Client: My target is a DUF4373 domain-containing protein from Prevotellaceae: MVPIIKDKPGYIRPTSFADACTKSSTTLLSVRMQRGLPSLVGWVKGKLIELFTFLGVFDIVTEYQVQMLAARICAKYHYWTTTELDYAFVTIMDGKYGKLFQHKHDDNNTTINPQDIIEALNKYEQDMLAERGRQDDERRRAEEIRKAAEEAKKPLGLEGWKVYCEKNGLDPATHRIQSVDMSQHDVNQVLYKTEEERKMAERKFYRQDRRKEQK

The starting design is a 72-residue minibinder: MLKEIIEKLFPGFSDSTIDKMAYYLENNDDERGFHLVFSIILDEYGEENIFKALEKFDALFEAYKKLKEKER

The two are predicted to dock like this:
């Protein structure tokens, strides 16, 4: 029996997109890399069982359906955090993206369509990534304000020039003021074919770097 | 060599895809690198082969850990 990952005692599920996107930095892939895929799948299965029980359809799902759906969620949304996924299930329980598991009949032909869950998760993802973007923009704006305040305190003229040169590995005696090298931006342009791809990748993957820097 | 490990594990991938996977792992921390690499693996295998993609990712991750242990 593979151990199922359980929420810590006292854990409170996220109550908003902002809460979900801030509450944990631990991605599904990070859990998989640290504890293995069976443990991660077990945790997601636990969340799905809770969801199906809440929706009153637990008796008509099979263990194989739950297992397959859990594994698919772990793969497809590997860059989501655990609290972002947990909140996704909260929004589904609340019906934010529509009612699920319609079309029950009084015969034996009632089934659960796993695509209904994936469709809801895809709609949730749009709102979640928008919140990630909003938080990243606010963090970036706050950092620019702090940098501008620090620049206003710095010595002007030659002393400021010396500090700039040291940060950039330049010789203040011989180097002239030139355009800032944008090589980091150029690398991102090479990696992604369109600006939309670049922005989406930054929302999906760039946040982990920022979270590591904050630790 | 990381590229050689990737070539052995993914013999059907193009040279440019293998280079991109190696580039991501060499130029990012492990977590971000593996997020990007797993996205490539999922794209190559497609949603119909998602379980094979999961299996191949685990094989790469285990080989990568062994490589990094030898380089320490």
């Amino acid at each position: 029996m593979v151990p199922i990952i359980k929420d810590k005692p006292g854990y409170i599920r996220p109550t908003s997109f902002a809460d979900a996107c801030t509450k944990s930095s631990t991605t599904l892939l990070s859990v998989r890399m640290q504890r293995g895929l069976p443990s991660l799948v077990g945790w997601v299965k636990g969340k799905l069982i809770e969801l199906f029980t809440f929706l009153g359809v637990f008796d008509i799902v099979t263990e194989y359906q739950v297992q397959m759906l859990a594994a698919r969620i772990c793969a497809k949304y590997h860059y989501w955090t655990t609290t972002e996924l947990d909140y996704a299930f909260v929004t589904i329980m609340d019906g934010k993206y529509g009612k699920l598991f319609q079309h029950k009949h009084d015969d034996n032909n009632t089934t659960i369509n796993p695509q209904d869950i994936i469709e809801a998760l895809n709609k949730y993802e749009q709102d979640m990534l928008a919140e990630r973007g909003r938080q990243d923009d606010e963090r970036r704006r706050a950092e620019e304000i702090r940098k501008a305040a620090e620049e206003a305190k710095k010595p002007l003229g030659l002393e400021g020039w010396k500090v700039y040169c040291e940060k950039n590995g330049l010789d203040p005696a011989t180097h002239r003021i030139q355009s800032v090298d944008m090589s980091q931006h150029d690398v991102n342009q090479v990696l992604y074919k369109t600006e939309e791809e670049r922005k989406m990748a930054e929302r999906k993957f760039y946040r982990q770097d920022r979270r590591k820097e904050q630790k | 060599m990381l590229k050689e490990i990737i070539e052995k594990l993914f013999p059907g991938f193009s040279d440019s895809t293998i280079d991109k996977m190696a580039y991501y792992l060499e130029n990012n921390d492990d977590e971000r690198g593996f997020h990007l690499v797993f996205s490539i693996i999922l794209d190559e295998y497609g949603e119909e082969n998602i379980f094979k993609a999961l299996e191949k990712f685990d094989a790469l991750f285990e080989a990568y850990k062994k490589l990094k242990e030898k380089e320490r």

Where does it sit?

Consultant: The structures are computed, so every effect on binding is a prediction rather than a measurement. The binder mainly uses helices 3 and 4. On helix 3, Glu31 and His35 hydrogen-bond to target Thr27, His35 and Ser39 bond to target His78, and Phe38 and Leu42 cover target Ala75. Binder Phe34 and Phe61 rest against target Met33. Glu47, in the connecting loop, forms salt bridges with target Arg72 and Lys76. Helix 4 lays hydrophobic side chains along the site and pairs Asp58 with target Arg32.

Client: What happens with E31D, R32M, F38M and L42P?

Consultant: This variant is predicted to bind worse than the start. It has no reliable pose, so its new contacts are unknown. All four substitutions lie in helix 3, where proline may disrupt the backbone and the shorter Asp31 may miss target Thr27.

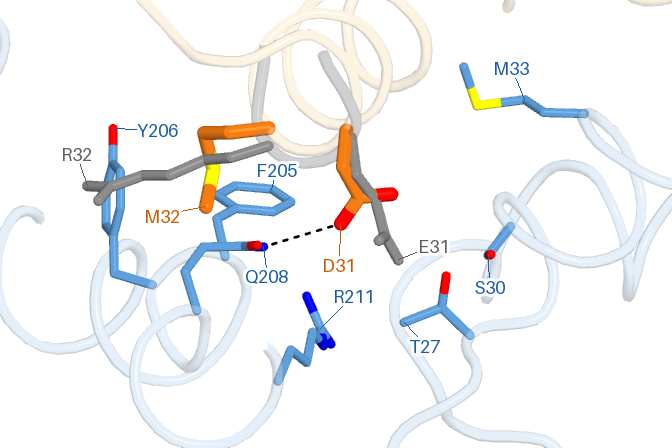
E31D and R32M near target Thr27, Ser30 and Met33, with old side chains gray, new ones orange and target residues blue. Dashes in these pictures mark polar contacts in a single prediction; the text goes by what most predictions agree on, which may be fewer bonds.

Client: How about F38E with L54F?

Consultant: Predicted affinity decreases sharply. Binder Phe38 originally lies against target Ala75 and His78, and Leu54, in helix 4, against target Arg32, Leu37 and Ala75. The variant cannot be placed with confidence, but a charge and a bulkier ring plausibly fit this patch poorly.

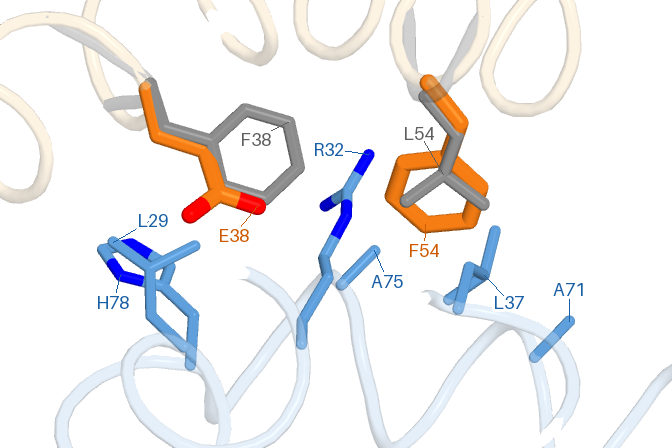
L54F and F38E, overlaid on the earlier pose, with target Arg32, Leu37, Ala75 and His78.

Client: And Y24L, E31F, R32E and D58L?

Consultant: The set is predicted to be very damaging, and no dependable pose emerges. Phe31 cannot make glutamate's hydrogen bond to target Thr27, nor Leu58 the salt bridge to target Arg32, so lost polar pairing is a likely cause. The ring of binder Tyr24, which touches target Leu191, goes too.

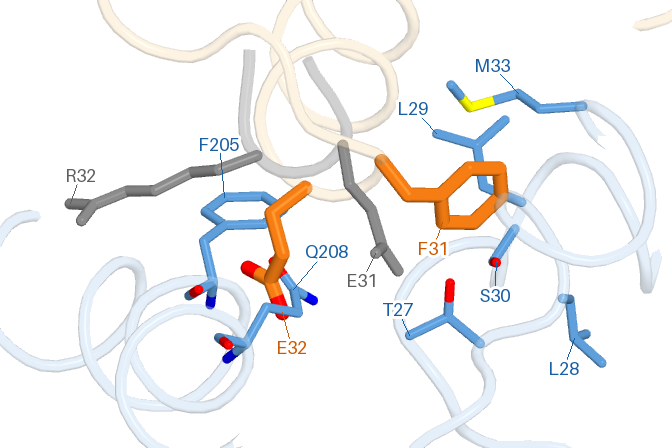
E31F and R32E, overlaid on the earlier pose, near target Thr27, Ser30 and Met33.

Client: What do D29Y and R32K do?

Consultant: They are computed to be unfavorable. Neither the binder's loop residue Asp29 nor its own Arg32 has a stable target partner, and the variant's placement is uncertain, so the contacts do not explain this.

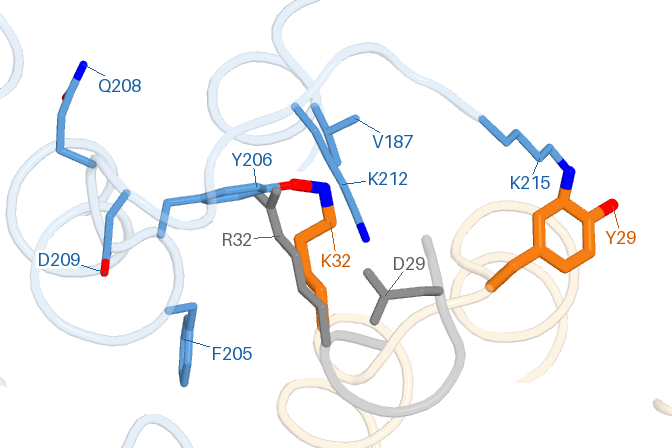
R32K and D29Y with target Phe205, Tyr206 and Asp209.

Client: What about F34M with L54N?

Consultant: This variant is predicted to bind far better and becomes the incumbent, the design that subsequent substitutions build on. The pose is different, though binder Met34 still meets target Met33. Asn54 keeps leucine's backbone hydrogen bond to target Arg32 and its contact with target Leu37, while adding another hydrogen bond to that arginine. An amide may suit this partly polar spot, but neither substitution is tested alone.

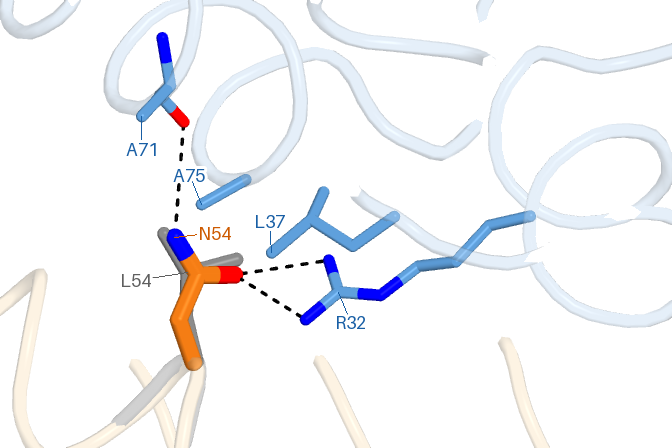
L54N with target Arg32, Leu37, Ala71 and Ala75, the old binder overlaid on the new pose.

Client: How do D15Q, F38Q, A63I and K70N compare?

Consultant: They are far inferior by the score, with no trustworthy pose. In the incumbent, Asp15 only grazes target Arg176, and binder Ala63 and Lys70 make no lasting contact. Phe38, however, nestles among target Leu29, Arg32, Ala75 and His78, making its replacement by polar glutamine the likeliest cause.

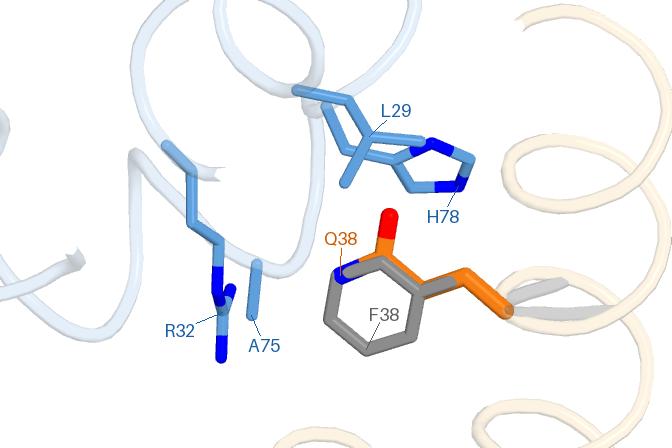
F38Q, overlaid on the earlier pose, among target Leu29, Arg32, Ala75 and His78.

Client: And Y23F with M34F?

Consultant: Predicted affinity is about unchanged, and the incumbent stays. Tyr23, on binder helix 2, bonds to the backbone of target Gly160 and leans on target Trp161 and Tyr164. Phe23 loses these contacts as the pose shifts, suggesting they are dispensable. Either side chain at binder position 34 reaches target Met33.

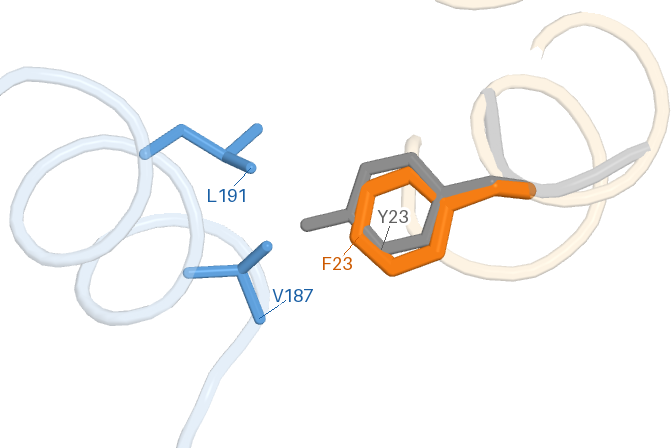
Y23F with target Val187 and Leu191, the old binder overlaid on the new pose.

Client: Suppose Y23F comes with D19N instead?

Consultant: That pair is predicted to be advantageous and is carried forward. Binder Asp19 and Tyr23 both touch target Trp161, whereas neither replacement holds a steady contact in the different pose that results. Releasing helix 2 might let the main interface settle better, but the contacts alone do not explain the gain.

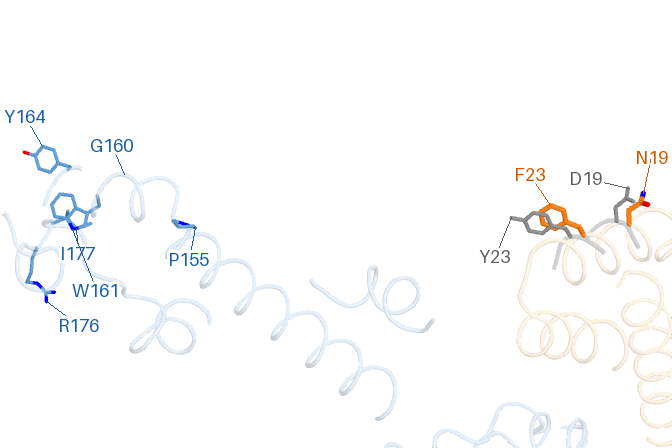
Y23F and D19N with target Gly160, Trp161 and Tyr164.

Client: What follows from E31N and E47Y?

Consultant: Predicted affinity decreases greatly. Binder residue 31 switches its hydrogen bond from target Thr27 to Ser30. Tyr47 lies against target Arg72 and Lys76 but cannot form glutamate's salt bridges, a probable cost. The pose also shifts, and binder His35 loses its bond to target His78, and Phe51 its contact with target Ala71.

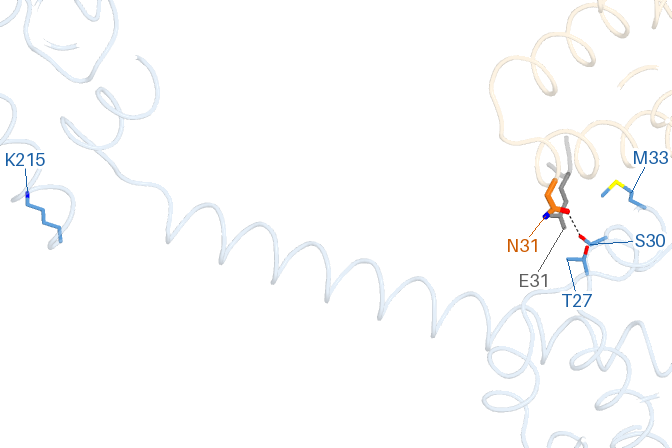
E31N beside target Thr27, Ser30 and Met33.

Client: How does E31D fare with F38H?

Consultant: The variant is predicted to bind much worse, and its position is unresolved. Aspartate keeps the charge but may fall short of target Thr27, while histidine may be too polar to replace phenylalanine against target Leu29 and Ala75.

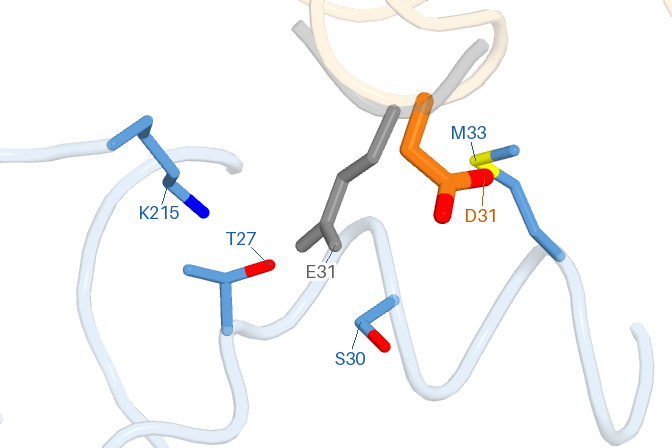
E31D, overlaid on the earlier pose, beside target Thr27, Ser30 and Met33.

Client: And E47K with F61Y?

Consultant: The pair is computed to be strongly unfavorable. Binder Lys47 retains a backbone hydrogen bond to target Arg72, but the salt bridges to target Arg72 and Lys76 vanish. Tyr61, in helix 4, touches target Met33 as phenylalanine does, so placing a positive charge beside two others looks like the larger problem.

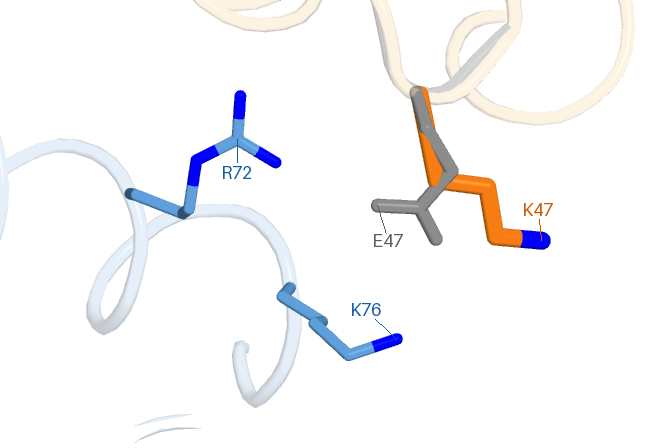
E47K with target Arg72 and Lys76, the old binder overlaid on the new pose.

Client: What about F38L and F51Y?

Consultant: They are predicted to be tolerated, about level with the incumbent, and are not kept. In a shifted pose, Leu38 holds target His78 but gives up Leu29, Arg32 and Ala75. On helix 4, Tyr51 preserves contact with target Met68 and Ala71 and adds hydrogen bonds to target Arg72 and the Met68 backbone. Gains and losses may cancel.

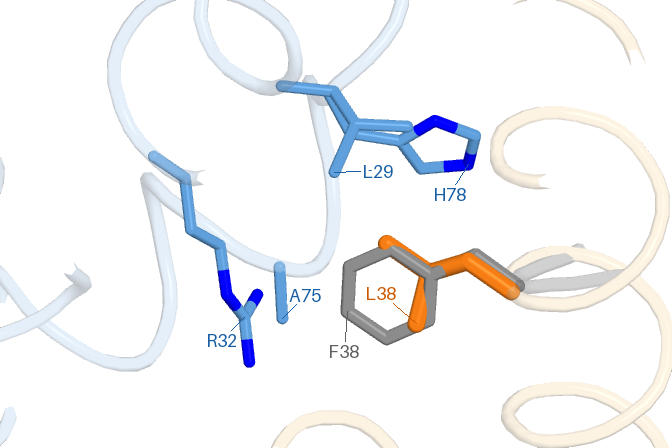
F38L among target Leu29, Arg32, Ala75 and His78.

Client: And F38Q together with N54D?

Consultant: That variant is far inferior by the score and lacks a credible pose. Besides removing the Phe38 ring, it alters binder Asn54, which in the incumbent also bonds to the backbone of target Ala71. Aspartate lacks the amide's hydrogen-bond donor, so either substitution could contribute.

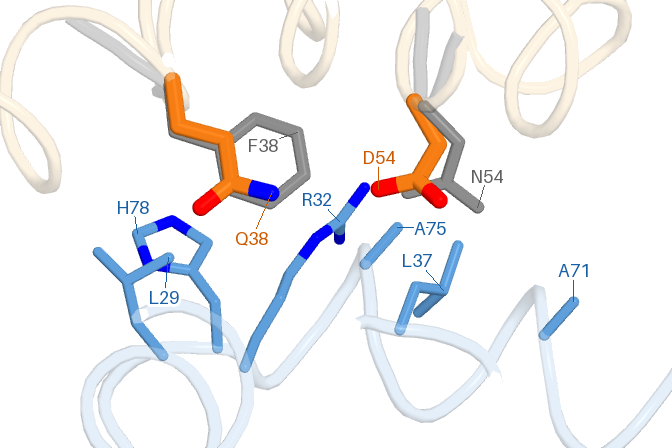
F38Q and N54D, overlaid on the earlier pose, with target Arg32, Ala71, Ala75 and His78.

Client: What do E31K and E47N do?

Consultant: They are predicted to be highly damaging. Binder Lys31 loses the bond to target Thr27 and merely brushes target Ser30 and Met33. Asn47 keeps the backbone bond to target Arg72 but no salt bridges, again suggesting that the negative charge there matters.

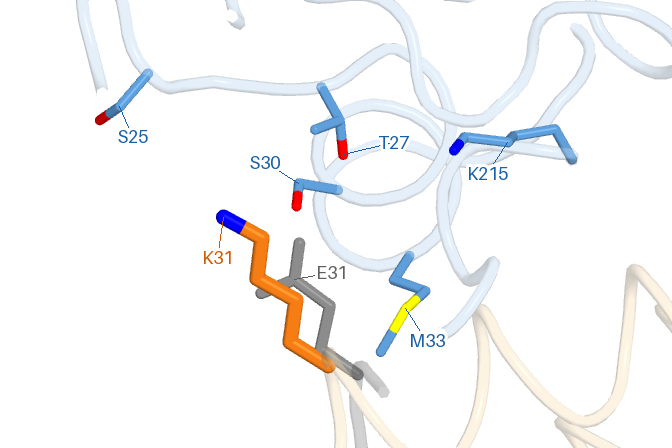
E31K near target Thr27, Ser30 and Met33.

Client: How about E31H with F38Y?

Consultant: Predicted affinity decreases steeply. Binder His31 bonds to target Ser30 instead of Thr27. Tyr38 keeps phenylalanine's neighbors and adds a hydrogen bond to target Arg32, while binder Phe51 parts from target Ala71. The new bond apparently cannot offset the losses, or the hydroxyl is itself costly to bury.

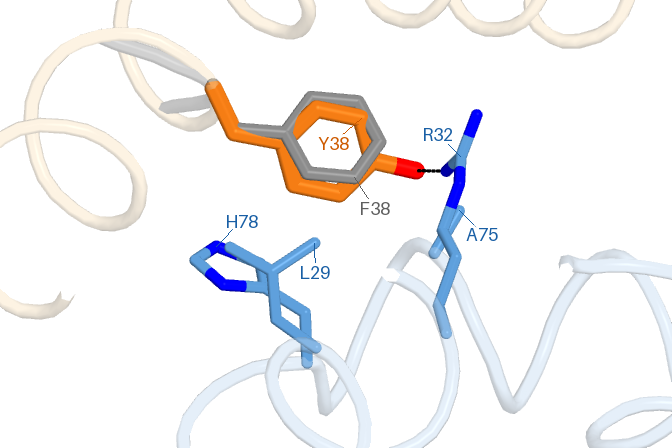
F38Y with target Leu29, Arg32, Ala75 and His78, the old binder overlaid on the new pose.

Client: And I50Y with N54D?

Consultant: This variant is predicted to bind far worse. On helix 4, Tyr50 keeps isoleucine's contacts with target Arg72 and Ala75, adding target Ala71 and a bond to the Met68 backbone. Asp54 gains a salt bridge to target Arg32 but loses the bond to the target's Ala71 backbone, and binder Phe51 also leaves that alanine. The missing donor or crowding by tyrosine may outweigh the new contacts.

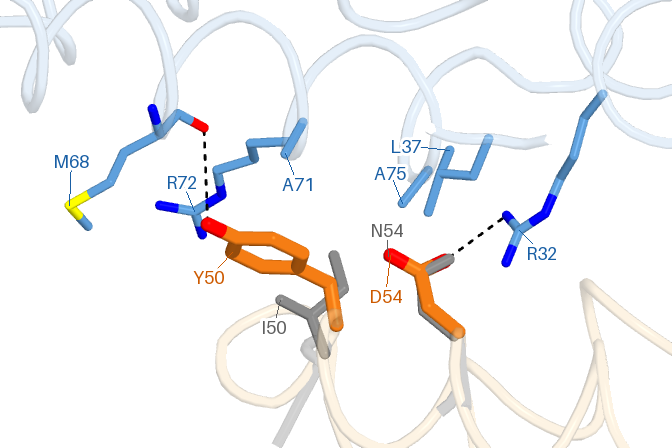
N54D and I50Y with target Arg32, Met68, Ala71 and Arg72, the old binder overlaid on the new pose.

Client: What happens with G12D, Y24D, F38L and L42T?

Consultant: Predicted affinity increases, and this becomes the incumbent. Binder positions 12 and 24 have no stable target contact before or after, and Leu38 retains only target His78. Thr42 stays against target Ala75 and, unlike leucine, hydrogen-bonds to its backbone. Binder Ile50 now reaches target Ala71, Phe51 reaches target Tyr64, and Glu47 trades its backbone bond to target Arg72 for packing. Smaller helix 3 side chains may allow a closer fit, though the credit belongs to the set.

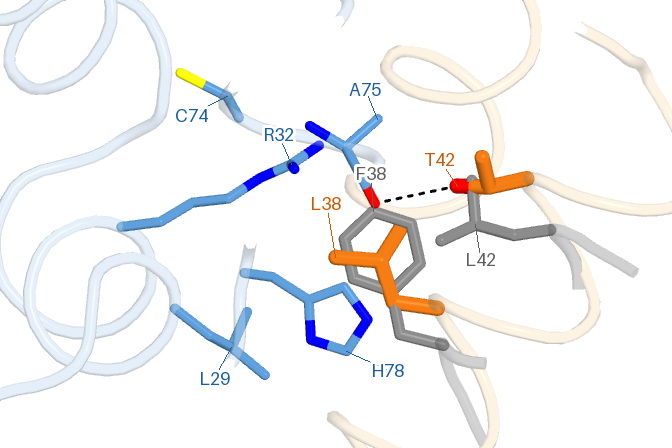
F38L and L42T with target Leu29, Arg32, Cys74, Ala75 and His78.

Client: And E31I, M34Q, H35Y and F61W?

Consultant: The combination is computed to be very unfavorable, leaving no reliable pose. Ile31 cannot make glutamate's bond to target Thr27. Binder His35 sits among target Thr27, Leu29, His78 and Tyr79, bonding to His78, and tyrosine may not fit there. Both binder residues touching target Met33 change too, so the cause cannot be isolated.

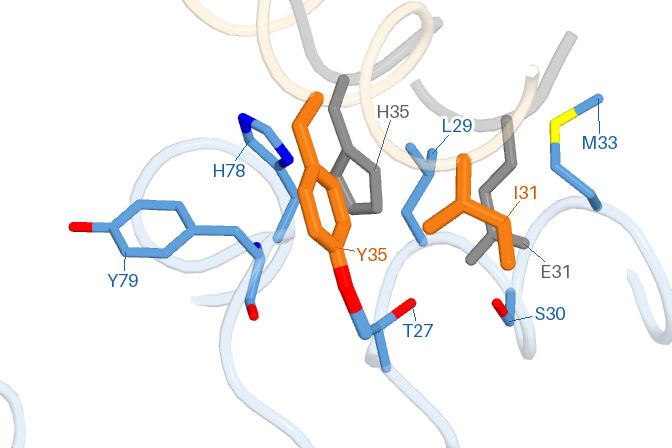
H35Y and E31I with target Thr27, Leu29, His78 and Tyr79.

Client: Which design is best overall?

Consultant: The one carrying G12D, D19N, Y23F, Y24D, F34M, F38L, L42T and L54N: MLKEIIEKLFPDFSDSTINKMAFDLENNDDERGMHLVLSIITDEYGEENIFKANEKFDALFEAYKKLKEKER

It is predicted to bind far better than the start, with a confidently modeled interface.

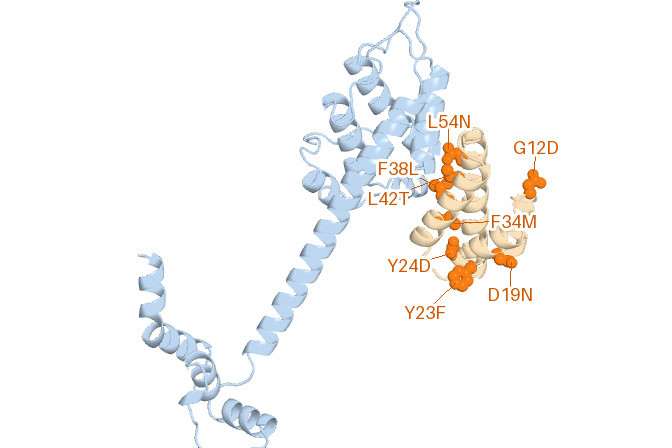
The final complex, with the target pale blue, the binder pale orange and side chains that differ from the start as orange spheres.

Client: What does this target want from a binder?

Consultant: The predictions favor hydrophobic packing from helices 3 and 4, framed by specific polar pairs. Binder Met34 and Phe61 cover target Met33, Ile50 and Phe51 line the target helix from Tyr64 to Ala75, and Phe57 meets target Leu29 and Arg32. Binder position 38 suits leucine or phenylalanine.

They also favor acidic side chains facing the target's basic ones: Glu47 for target Arg72 and Lys76, and Asp58 for target Arg32. Hydrogen bonds run from binder Glu31 to target Thr27, and from binder His35 and Ser39 to target His78. Small, neutral polar residues reach the target backbone, binder Thr42 at Ala75 and binder Asn54 at Ala71.

Because substitutions come in groups, the cautions are inferences. On the binder, the predictions argue against replacing Glu31 or Glu47, putting polar or charged groups at 38, using aspartate or phenylalanine at 54, and introducing proline into helix 3. They favor preserving the established polar pairs over simply adding contacts.